# Nanobody substitutions against a sigma-70 region 4 domain protein

The target is an RNA polymerase sigma factor 70 region 4 type 2 domain-containing protein from Erysipelotrichales.

Target sequence: MEWREEKILVKGIFEEKRSLDGIILLFRNIDQKTLLNSQIALIERHKNLEIIIETCLSALGKQEQKIIKLSYNEGLTNYNLSEALNISERSVATYKRDATIKFAKMIKIFLGLLD

Starting nanobody, numbered sequentially along the chain: EVQLLESGGGEVQPGGSLRLSCAASGFTIRKHNISWYRQAPGKQREWVSVINKGGGLQYAESVKGRFTISRDNAKNTLYLQMSSLRAEDTAVYYCARFQYKTTGGGLFSWGQGTLVTVKP

Predicted starting complex, target first:
Amino acid sequence: MEWREEKILVKGIFEEKRSLDGIILLFRNIDQKTLLNSQIALIERHKNLEIIIETCLSALGKQEQKIIKLSYNEGLTNYNLSEALNISERSVATYKRDATIKFAKMIKIFLGLLD
Amino acid sequence: EVQLLESGGGEVQPGGSLRLSCAASGFTIRKHNISWYRQAPGKQREWVSVINKGGGLQYAESVKGRFTISRDNAKNTLYLQMSSLRAEDTAVYYCARFQYKTTGGGLFSWGQGTLVTVKP
Repeated sequence: MEWREEKILVKGIFEEKRSLDGIILLFRNIDQKTLLNSQIALIERHKNLEIIIETCLSALGKQEQKIIKLSYNEGLTNYNLSEALNISERSVATYKRDATIKFAKMIKIFLGLLD
Repeated sequence: EVQLLESGGGEVQPGGSLRLSCAASGFTIRKHNISWYRQAPGKQREWVSVINKGGGLQYAESVKGRFTISRDNAKNTLYLQMSSLRAEDTAVYYCARFQYKTTGGGLFSWGQGTLVTVKP
């Protein structure tokens, strides 16, 4: 449980991203000249969130990035990850914990939650 | 009006060094997380480094050990000391301020950029 706050934060970031992904798809066929101010704000929010996620991933090694994306963006279980990465579920659990803590630290920096 | 003005770009040989500067106006850099990003032609903008308001430093893996971010609070200026430059470091370098907003996810303020070219 010593990484519960980090896990909740990272899950929340990717849940918001997936929600915005779906909403933005609804706007892609609309002429940009006819977009409402509220729709424009959602497009900008989505762009900023993508930048933040990619920024925070860039601070991680390649395997850590893969684990974060597959776990939180794609929703793979530890079992699915163990098969995809050809490592034990125990190793997945350790890598996921460490990657989540590191990614959450970067998110806190960009969201202004750290001093 | 928030403004960020980058300078110090130029051409260098592989293995060379450059120092980039970002002069900020309209806000106090010590009170914000301030970052360097870069964008090579035809590629997406890539994060390079950040100095947080508490003074903590973070670097992208691709530049760790070669680049150093710093700031001079009296001059309200951010710096990026680049060394051991490689061809893949060729890009327009931007400084950026990110402000979190509870209703909009955040706001980026960008500079105009300064070009760094590392000769093949």

Every structure and every gain, loss or tie described here is a computational estimate, not a measurement.

## 1. Asn33Tyr

The binder's Asn33, in CDR1, rests against target Ile109 and hydrogen-bonds to its backbone. Put simply, Asn33Tyr is predicted to make the binder stick less tightly, so the starting design remains the current lead.

The mutant cannot be placed reliably on the target, which leaves its contacts unknown. A bulky ring may not fit where a small polar side chain approaches the target's backbone.

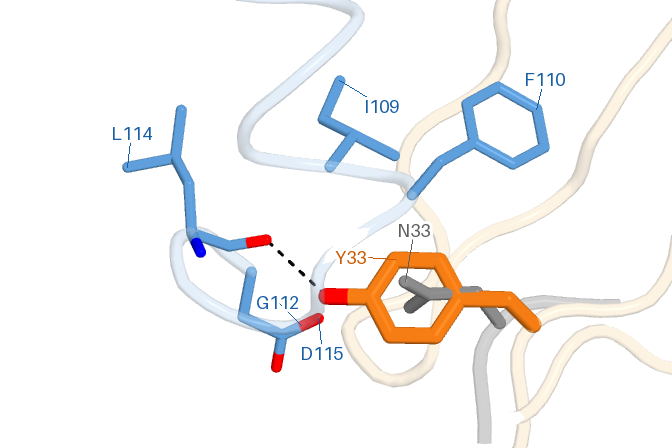
Asn33Tyr, with the old side chain in gray, the new one in orange, and target Ile109, Phe110, Gly112, Leu114 and Asp115 in blue. Dashes in these pictures mark polar contacts in a single prediction; some don't hold up in repeat predictions, and the text doesn't count them.

## 2. Lys53Ser

Lys53, in the binder's CDR2, only grazes target Gly112, Leu114 and Asp115. In the predictions, Lys53Ser appears to be neutral, and it is not kept.

Serine makes no lasting contact, although a few contacts rearrange elsewhere. The lysine probably contributes little, despite the acidic target residue nearby.

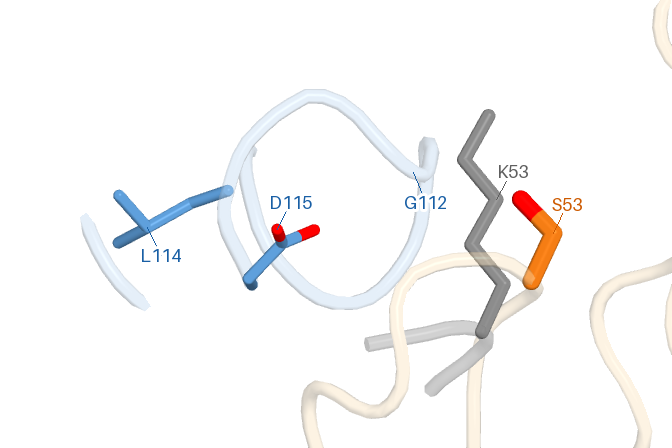
Lys53Ser beside target Gly112, Leu114 and Asp115.

## 3. Thr103Ser

The binder's Thr103, in CDR3, brushes target Arg45. With Thr103Ser, computed affinity matches that of the current lead, which stays in place.

Serine has no steady partner on the target, suggesting that the deleted methyl group lies outside the working interface.

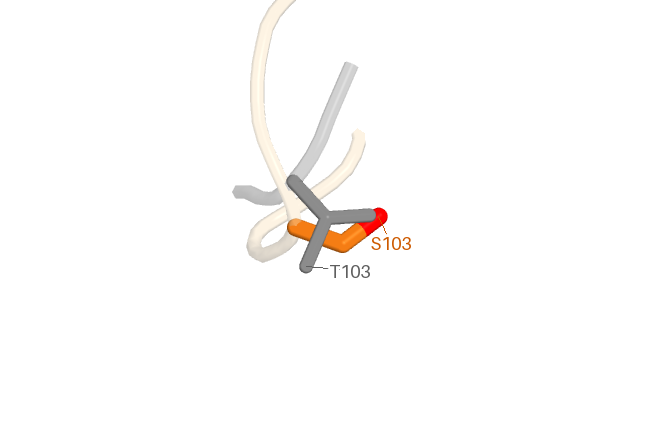
Thr103Ser, with no target residue near enough to be drawn.

## 4. Phe108Met

Phe108, in the binder's CDR3, lies against a target helix at Asn48, Ile51 and Ile52. Predicted binding after Phe108Met is weaker, and phenylalanine stays.

No dependable model of the complex emerges. Methionine is hydrophobic too, but its flexible chain may be a poor replacement for a broad, rigid ring.

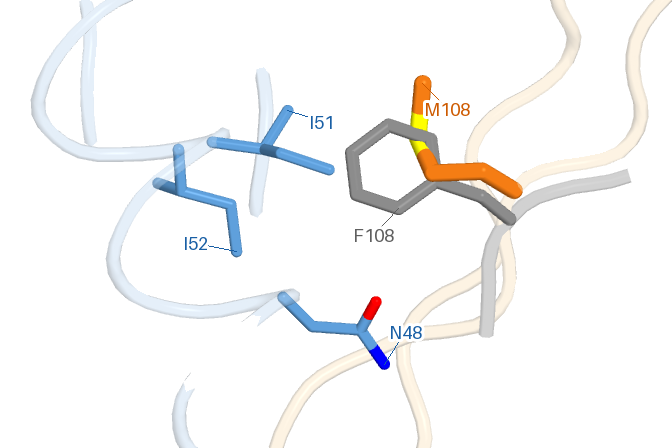
Phe108Met with target Asn48, Ile51 and Ile52.

## 5. Asn33Glu

This substitution puts a longer, acidic side chain in place of the binder asparagine that bonds to the backbone of target Ile109. Against the current lead, Asn33Glu likely loses on predicted binding and is dropped.

The mutant's position on the target is uncertain. Glutamate cannot donate a side-chain hydrogen bond, and both its length and its charge could be awkward beside backbone carbonyls.

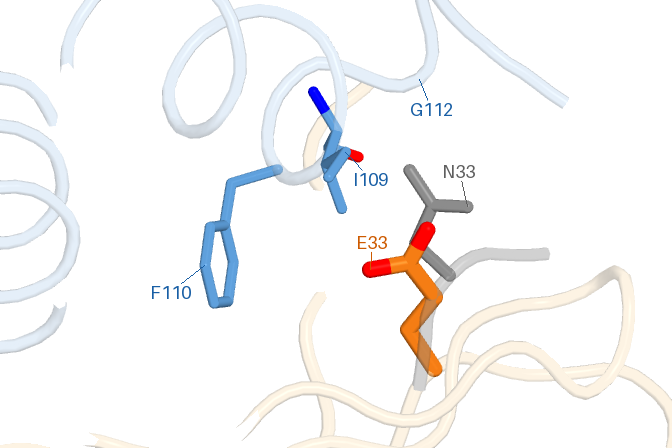
Asn33Glu near target Ile109, Phe110 and Gly112.

## 6. Asn33Phe

Here the same binder asparagine, next to target Ile109, gives way to a nonpolar ring. If Asn33Phe is introduced, binding is expected to suffer, so the current lead is unchanged.

Again there is no trustworthy complex to inspect. Tyrosine, glutamate and phenylalanine differ chemically but are all larger than asparagine, which points to a limit on size.

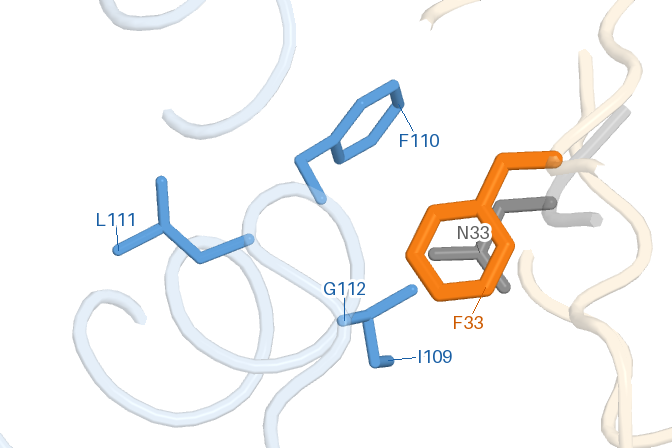
Asn33Phe with target Ile109, Phe110, Leu111 and Gly112.

## 7. Phe98Pro

The binder's Phe98, early in CDR3, nestles against target Ile52 and Phe110. In short, Phe98Pro makes the modelled binder hold less tightly, and it is set aside.

The prediction settles on no clear binding arrangement. Proline both removes a large hydrophobic surface and constrains the backbone, and either effect could be responsible.

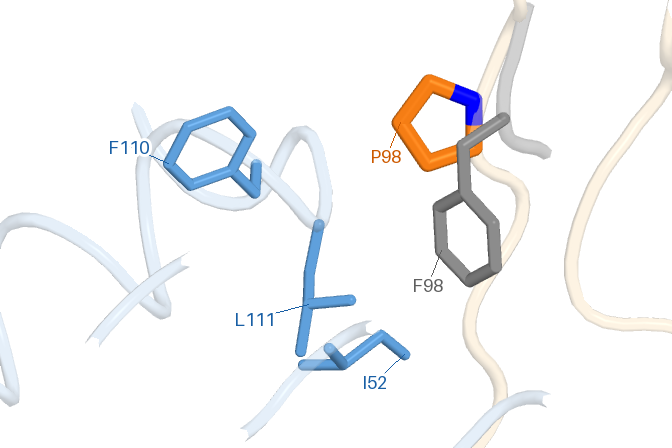
Phe98Pro beside target Ile52, Phe110 and Leu111.

## 8. Gly54Pro

Gly54, in the binder's CDR2, makes only glancing contact with target Asp115. By computation, Gly54Pro appears to leave binding about the same, and it is not carried forward.

Proline rests on target Asp115, and the binder adds contacts elsewhere, including Asn52 against target Ile109. Extra contacts in a model do not necessarily add up to a better design.

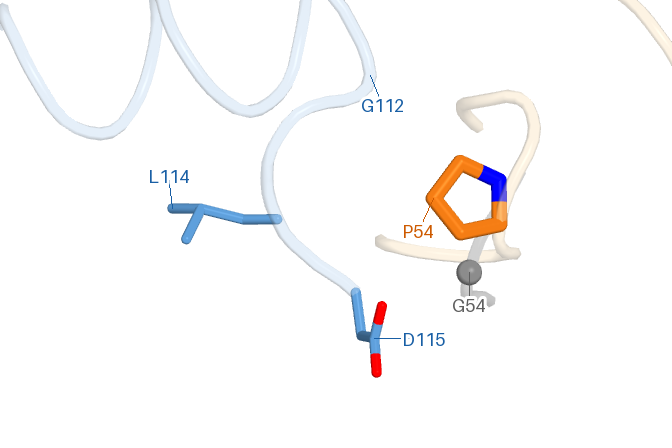
Gly54Pro near target Gly112, Leu114 and Asp115.

## 9. Gly54Lys

The same binder glycine, scarcely touching target Asp115, now becomes a long, positively charged residue. With Gly54Lys, predicted affinity rises far above that of the current lead, and this mutant takes its place.

Lysine lies along the target's terminal Leu113, Leu114 and Asp115 and hydrogen-bonds to the Leu113 backbone. Binder Asn52 gains a bond to the backbone of target Ile109 and touches Gly112. Binder Asn33 moves its hydrogen bonding from target Ile109 to Phe110, while binder Gln58 loses contact with Ile109. A plausible reading is that lysine reaches far enough to secure the target's tail, which glycine and proline cannot do.

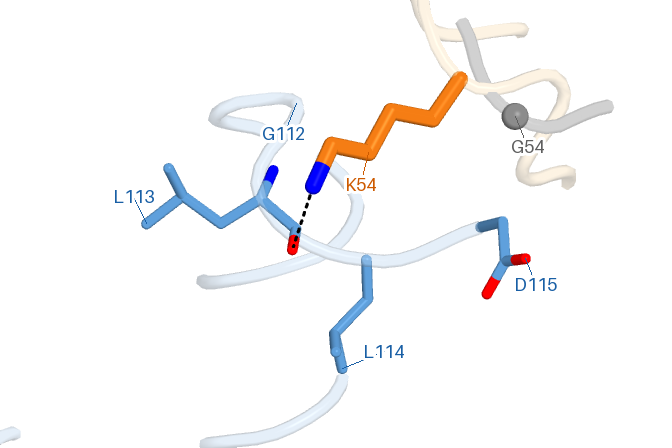
Gly54Lys with target Gly112, Leu113, Leu114 and Asp115.

## 10. Gly104Pro

The binder's Gly104, in CDR3, lightly touches target Arg45. Modelled binding after Gly104Pro is much weaker, so glycine stays.

The mutant has no reliable placement on the target. Since glycine offers so little contact to lose, the likelier cause is that proline's rigid ring, or its lack of a backbone NH, disturbs the loop.

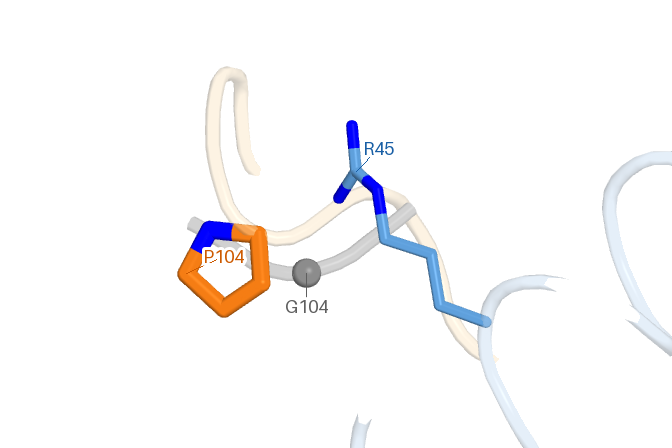
Gly104Pro beside target Arg45.

## 11. Lys54Met

Binder Lys54 runs along target Leu113, Leu114 and Asp115, with a hydrogen bond to the Leu113 backbone. Against the current lead, Lys54Met likely ties on computed binding, and lysine is retained.

Methionine touches the same residues without the charge or the hydrogen bond. This comparison suggests that length and packing matter most here, tempting as it is to credit an attraction between lysine and aspartate.

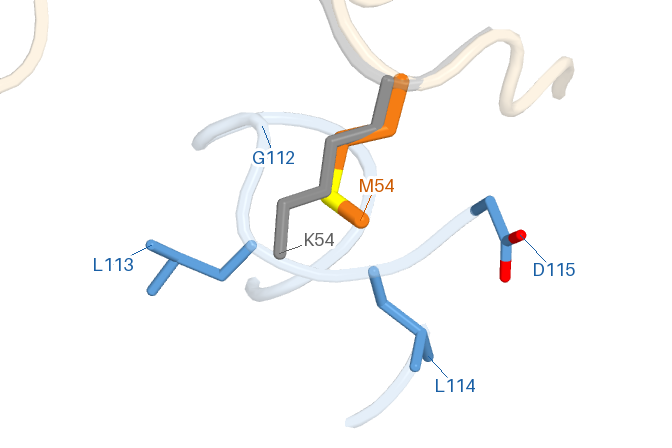
Lys54Met with target Gly112, Leu113, Leu114 and Asp115.

## 12. Phe108Leu

In the current lead, binder Phe108 contacts target Asn48, Ile51 and Phe110. If Phe108Leu is introduced, the predicted verdict is a large impairment, and the substitution is rejected.

Leucine still meets the target helix at Asn48, Ile51 and Ile52, and its backbone bonds to Asn48, but it misses Phe110. Binder Gly106 and Glu61 lose their backbone bonds to target Asn48 and Ser58, respectively, and binder Lys54 stops packing against target Leu113. Together with the methionine result, this suggests that an aromatic ring helps seat the whole binder.

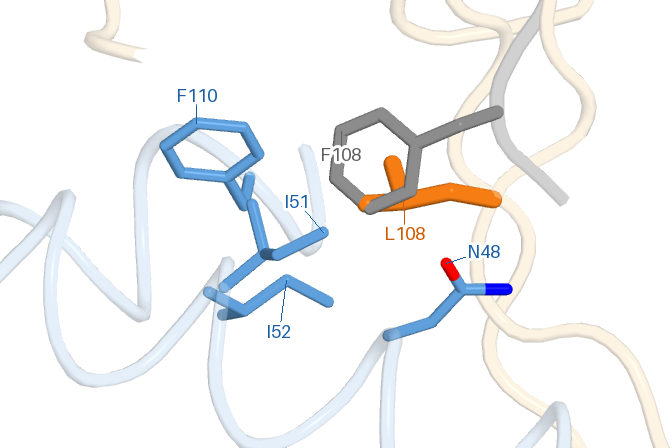
Phe108Leu among target Asn48, Ile51, Ile52 and Phe110.

## 13. Gly104Asp

This mutant adds a negative charge at binder Gly104, which skims target Arg45. Put simply, Gly104Asp is expected to leave the binder sticking much as before, and it is not adopted.

Aspartate also only skims the arginine, with no salt bridge apparent. The position seems to accept a side chain, supporting the idea that proline's problem lies in the backbone.

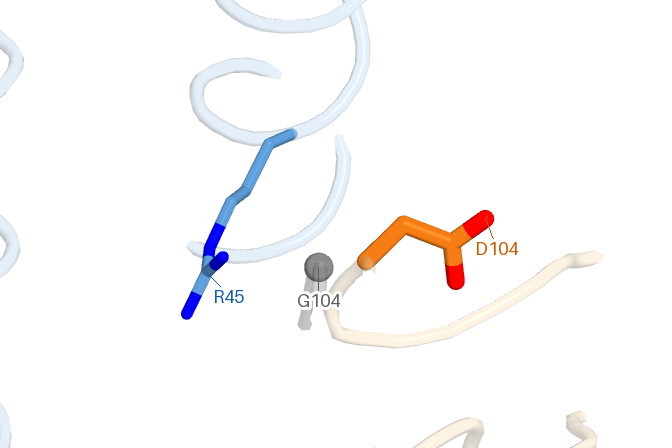
Gly104Asp next to target Arg45.

## 14. Asn33Thr

Binder Asn33 now hydrogen-bonds to the backbone of target Phe110 and Leu111. In the predictions, Asn33Thr appears to boost binding, making Asn33Thr+Gly54Lys the current lead.

Threonine keeps the bond to target Phe110 and also packs against that residue. The gain comes even though binder Trp47 and Glu61 lose contacts around target Ser58. Unlike the larger replacements, threonine is probably compact enough to fit, offering a hydroxyl for bonding and a methyl group for packing.

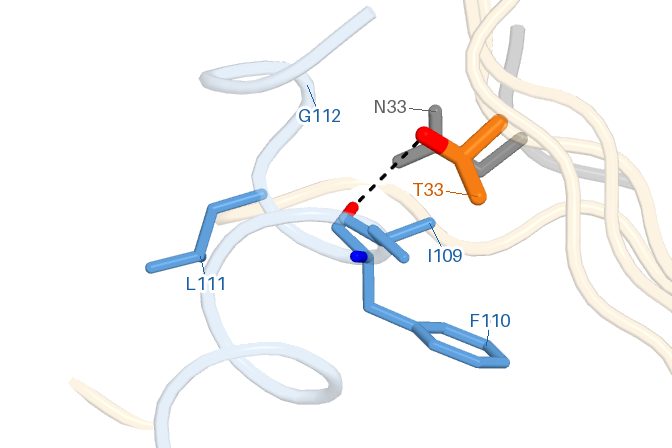
Asn33Thr with target Ile109, Phe110, Leu111 and Gly112.

## 15. Gly106Ser

Gly106, in the binder's CDR3, hydrogen-bonds through its backbone to target Asn48. With Gly106Ser, computed affinity increases, and the substitution joins the current lead.

Serine itself only grazes target Glu44 and Asn48, but the backbones of binder Leu107 and Phe108 now bond to Asn48. The benefit therefore looks indirect: replacing a flexible glycine may favor a loop shape that presents its neighbors better.

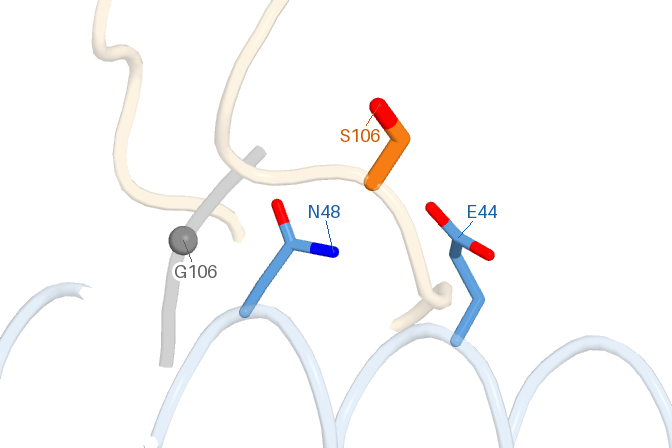
Gly106Ser near target Glu44 and Asn48, with the old binder overlaid on the new pose.

## 16. Phe98Tyr

This substitution adds a hydroxyl to the binder ring that sits against target Ile52 and Phe110. Predicted binding after Phe98Tyr is about the same, so phenylalanine remains.

Tyrosine preserves both contacts. Elsewhere the binder's framework gains some packing, while CDR3 loses backbone bonds to target Arg45 and rearranges its bonding to Asn48. The shared ring is probably what this position needs.

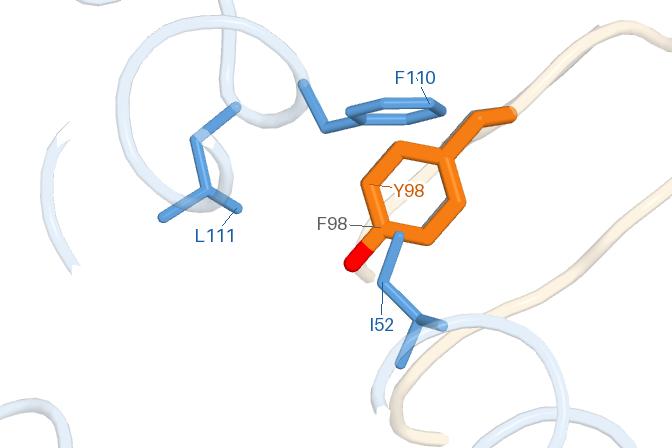
Phe98Tyr beside target Ile52, Phe110 and Leu111.

## 17. Phe108Tyr

Binder Phe108 now covers target Asn48, Ile51 and Ile52, with its backbone bonded to Asn48. Against the current lead, Phe108Tyr likely ties on modelled binding and is not taken up.

Tyrosine reproduces all these contacts. Its tolerance, where methionine and leucine lose ground, again suggests a preference for an aromatic ring.

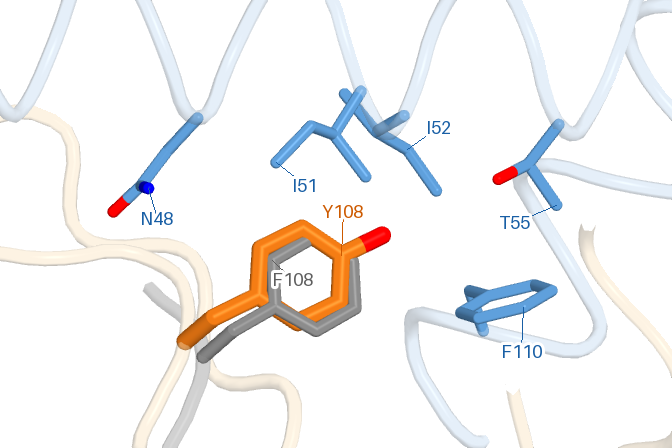
Phe108Tyr with target Asn48, Ile51, Ile52, Thr55 and Phe110.

## What this target wants from a binder

The best design overall is Asn33Thr+Gly54Lys+Gly106Ser. It is predicted to bind far better than the start, and its interface is modelled with confidence.

Final sequence: EVQLLESGGGEVQPGGSLRLSCAASGFTIRKHTISWYRQAPGKQREWVSVINKKGGLQYAESVKGRFTISRDNAKNTLYLQMSSLRAEDTAVYYCARFQYKTTGGSLFSWGQGTLVTVKP

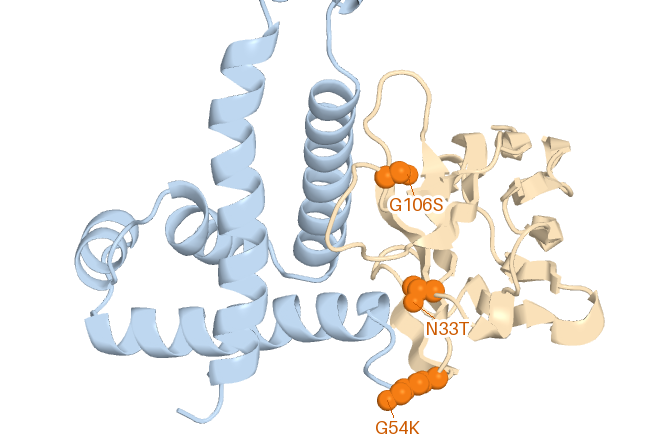
The final complex, with the target in pale blue, the binder in pale orange, and the side chains of Asn33Thr+Gly54Lys+Gly106Ser as orange spheres.

The predictions favor aromatic cover for the target's hydrophobic helical surface around Ile51, Ile52 and Phe110. Binder positions 98 and 108 supply it, with either phenylalanine or tyrosine. The binder's Tyr37, Trp47, Val50 and Tyr100 also line this surface and its edges, although no mutant tests them.

Toward the target's tail, the predictions favor a compact hydrogen-bonding residue at binder position 33, with threonine the best of those tried. At binder position 54 they favor a long side chain, lysine or methionine, that can lie along target Leu113 to Asp115. In CDR3 they prefer serine to glycine at 106, apparently because it helps the neighboring backbone engage target Asn48. Serine at binder position 53 or 103, or aspartate at 104, makes little computed difference.

The binder substitutions that the predictions disfavor are an aromatic ring or glutamate at 33, methionine or leucine at 108, and proline at 98 or 104.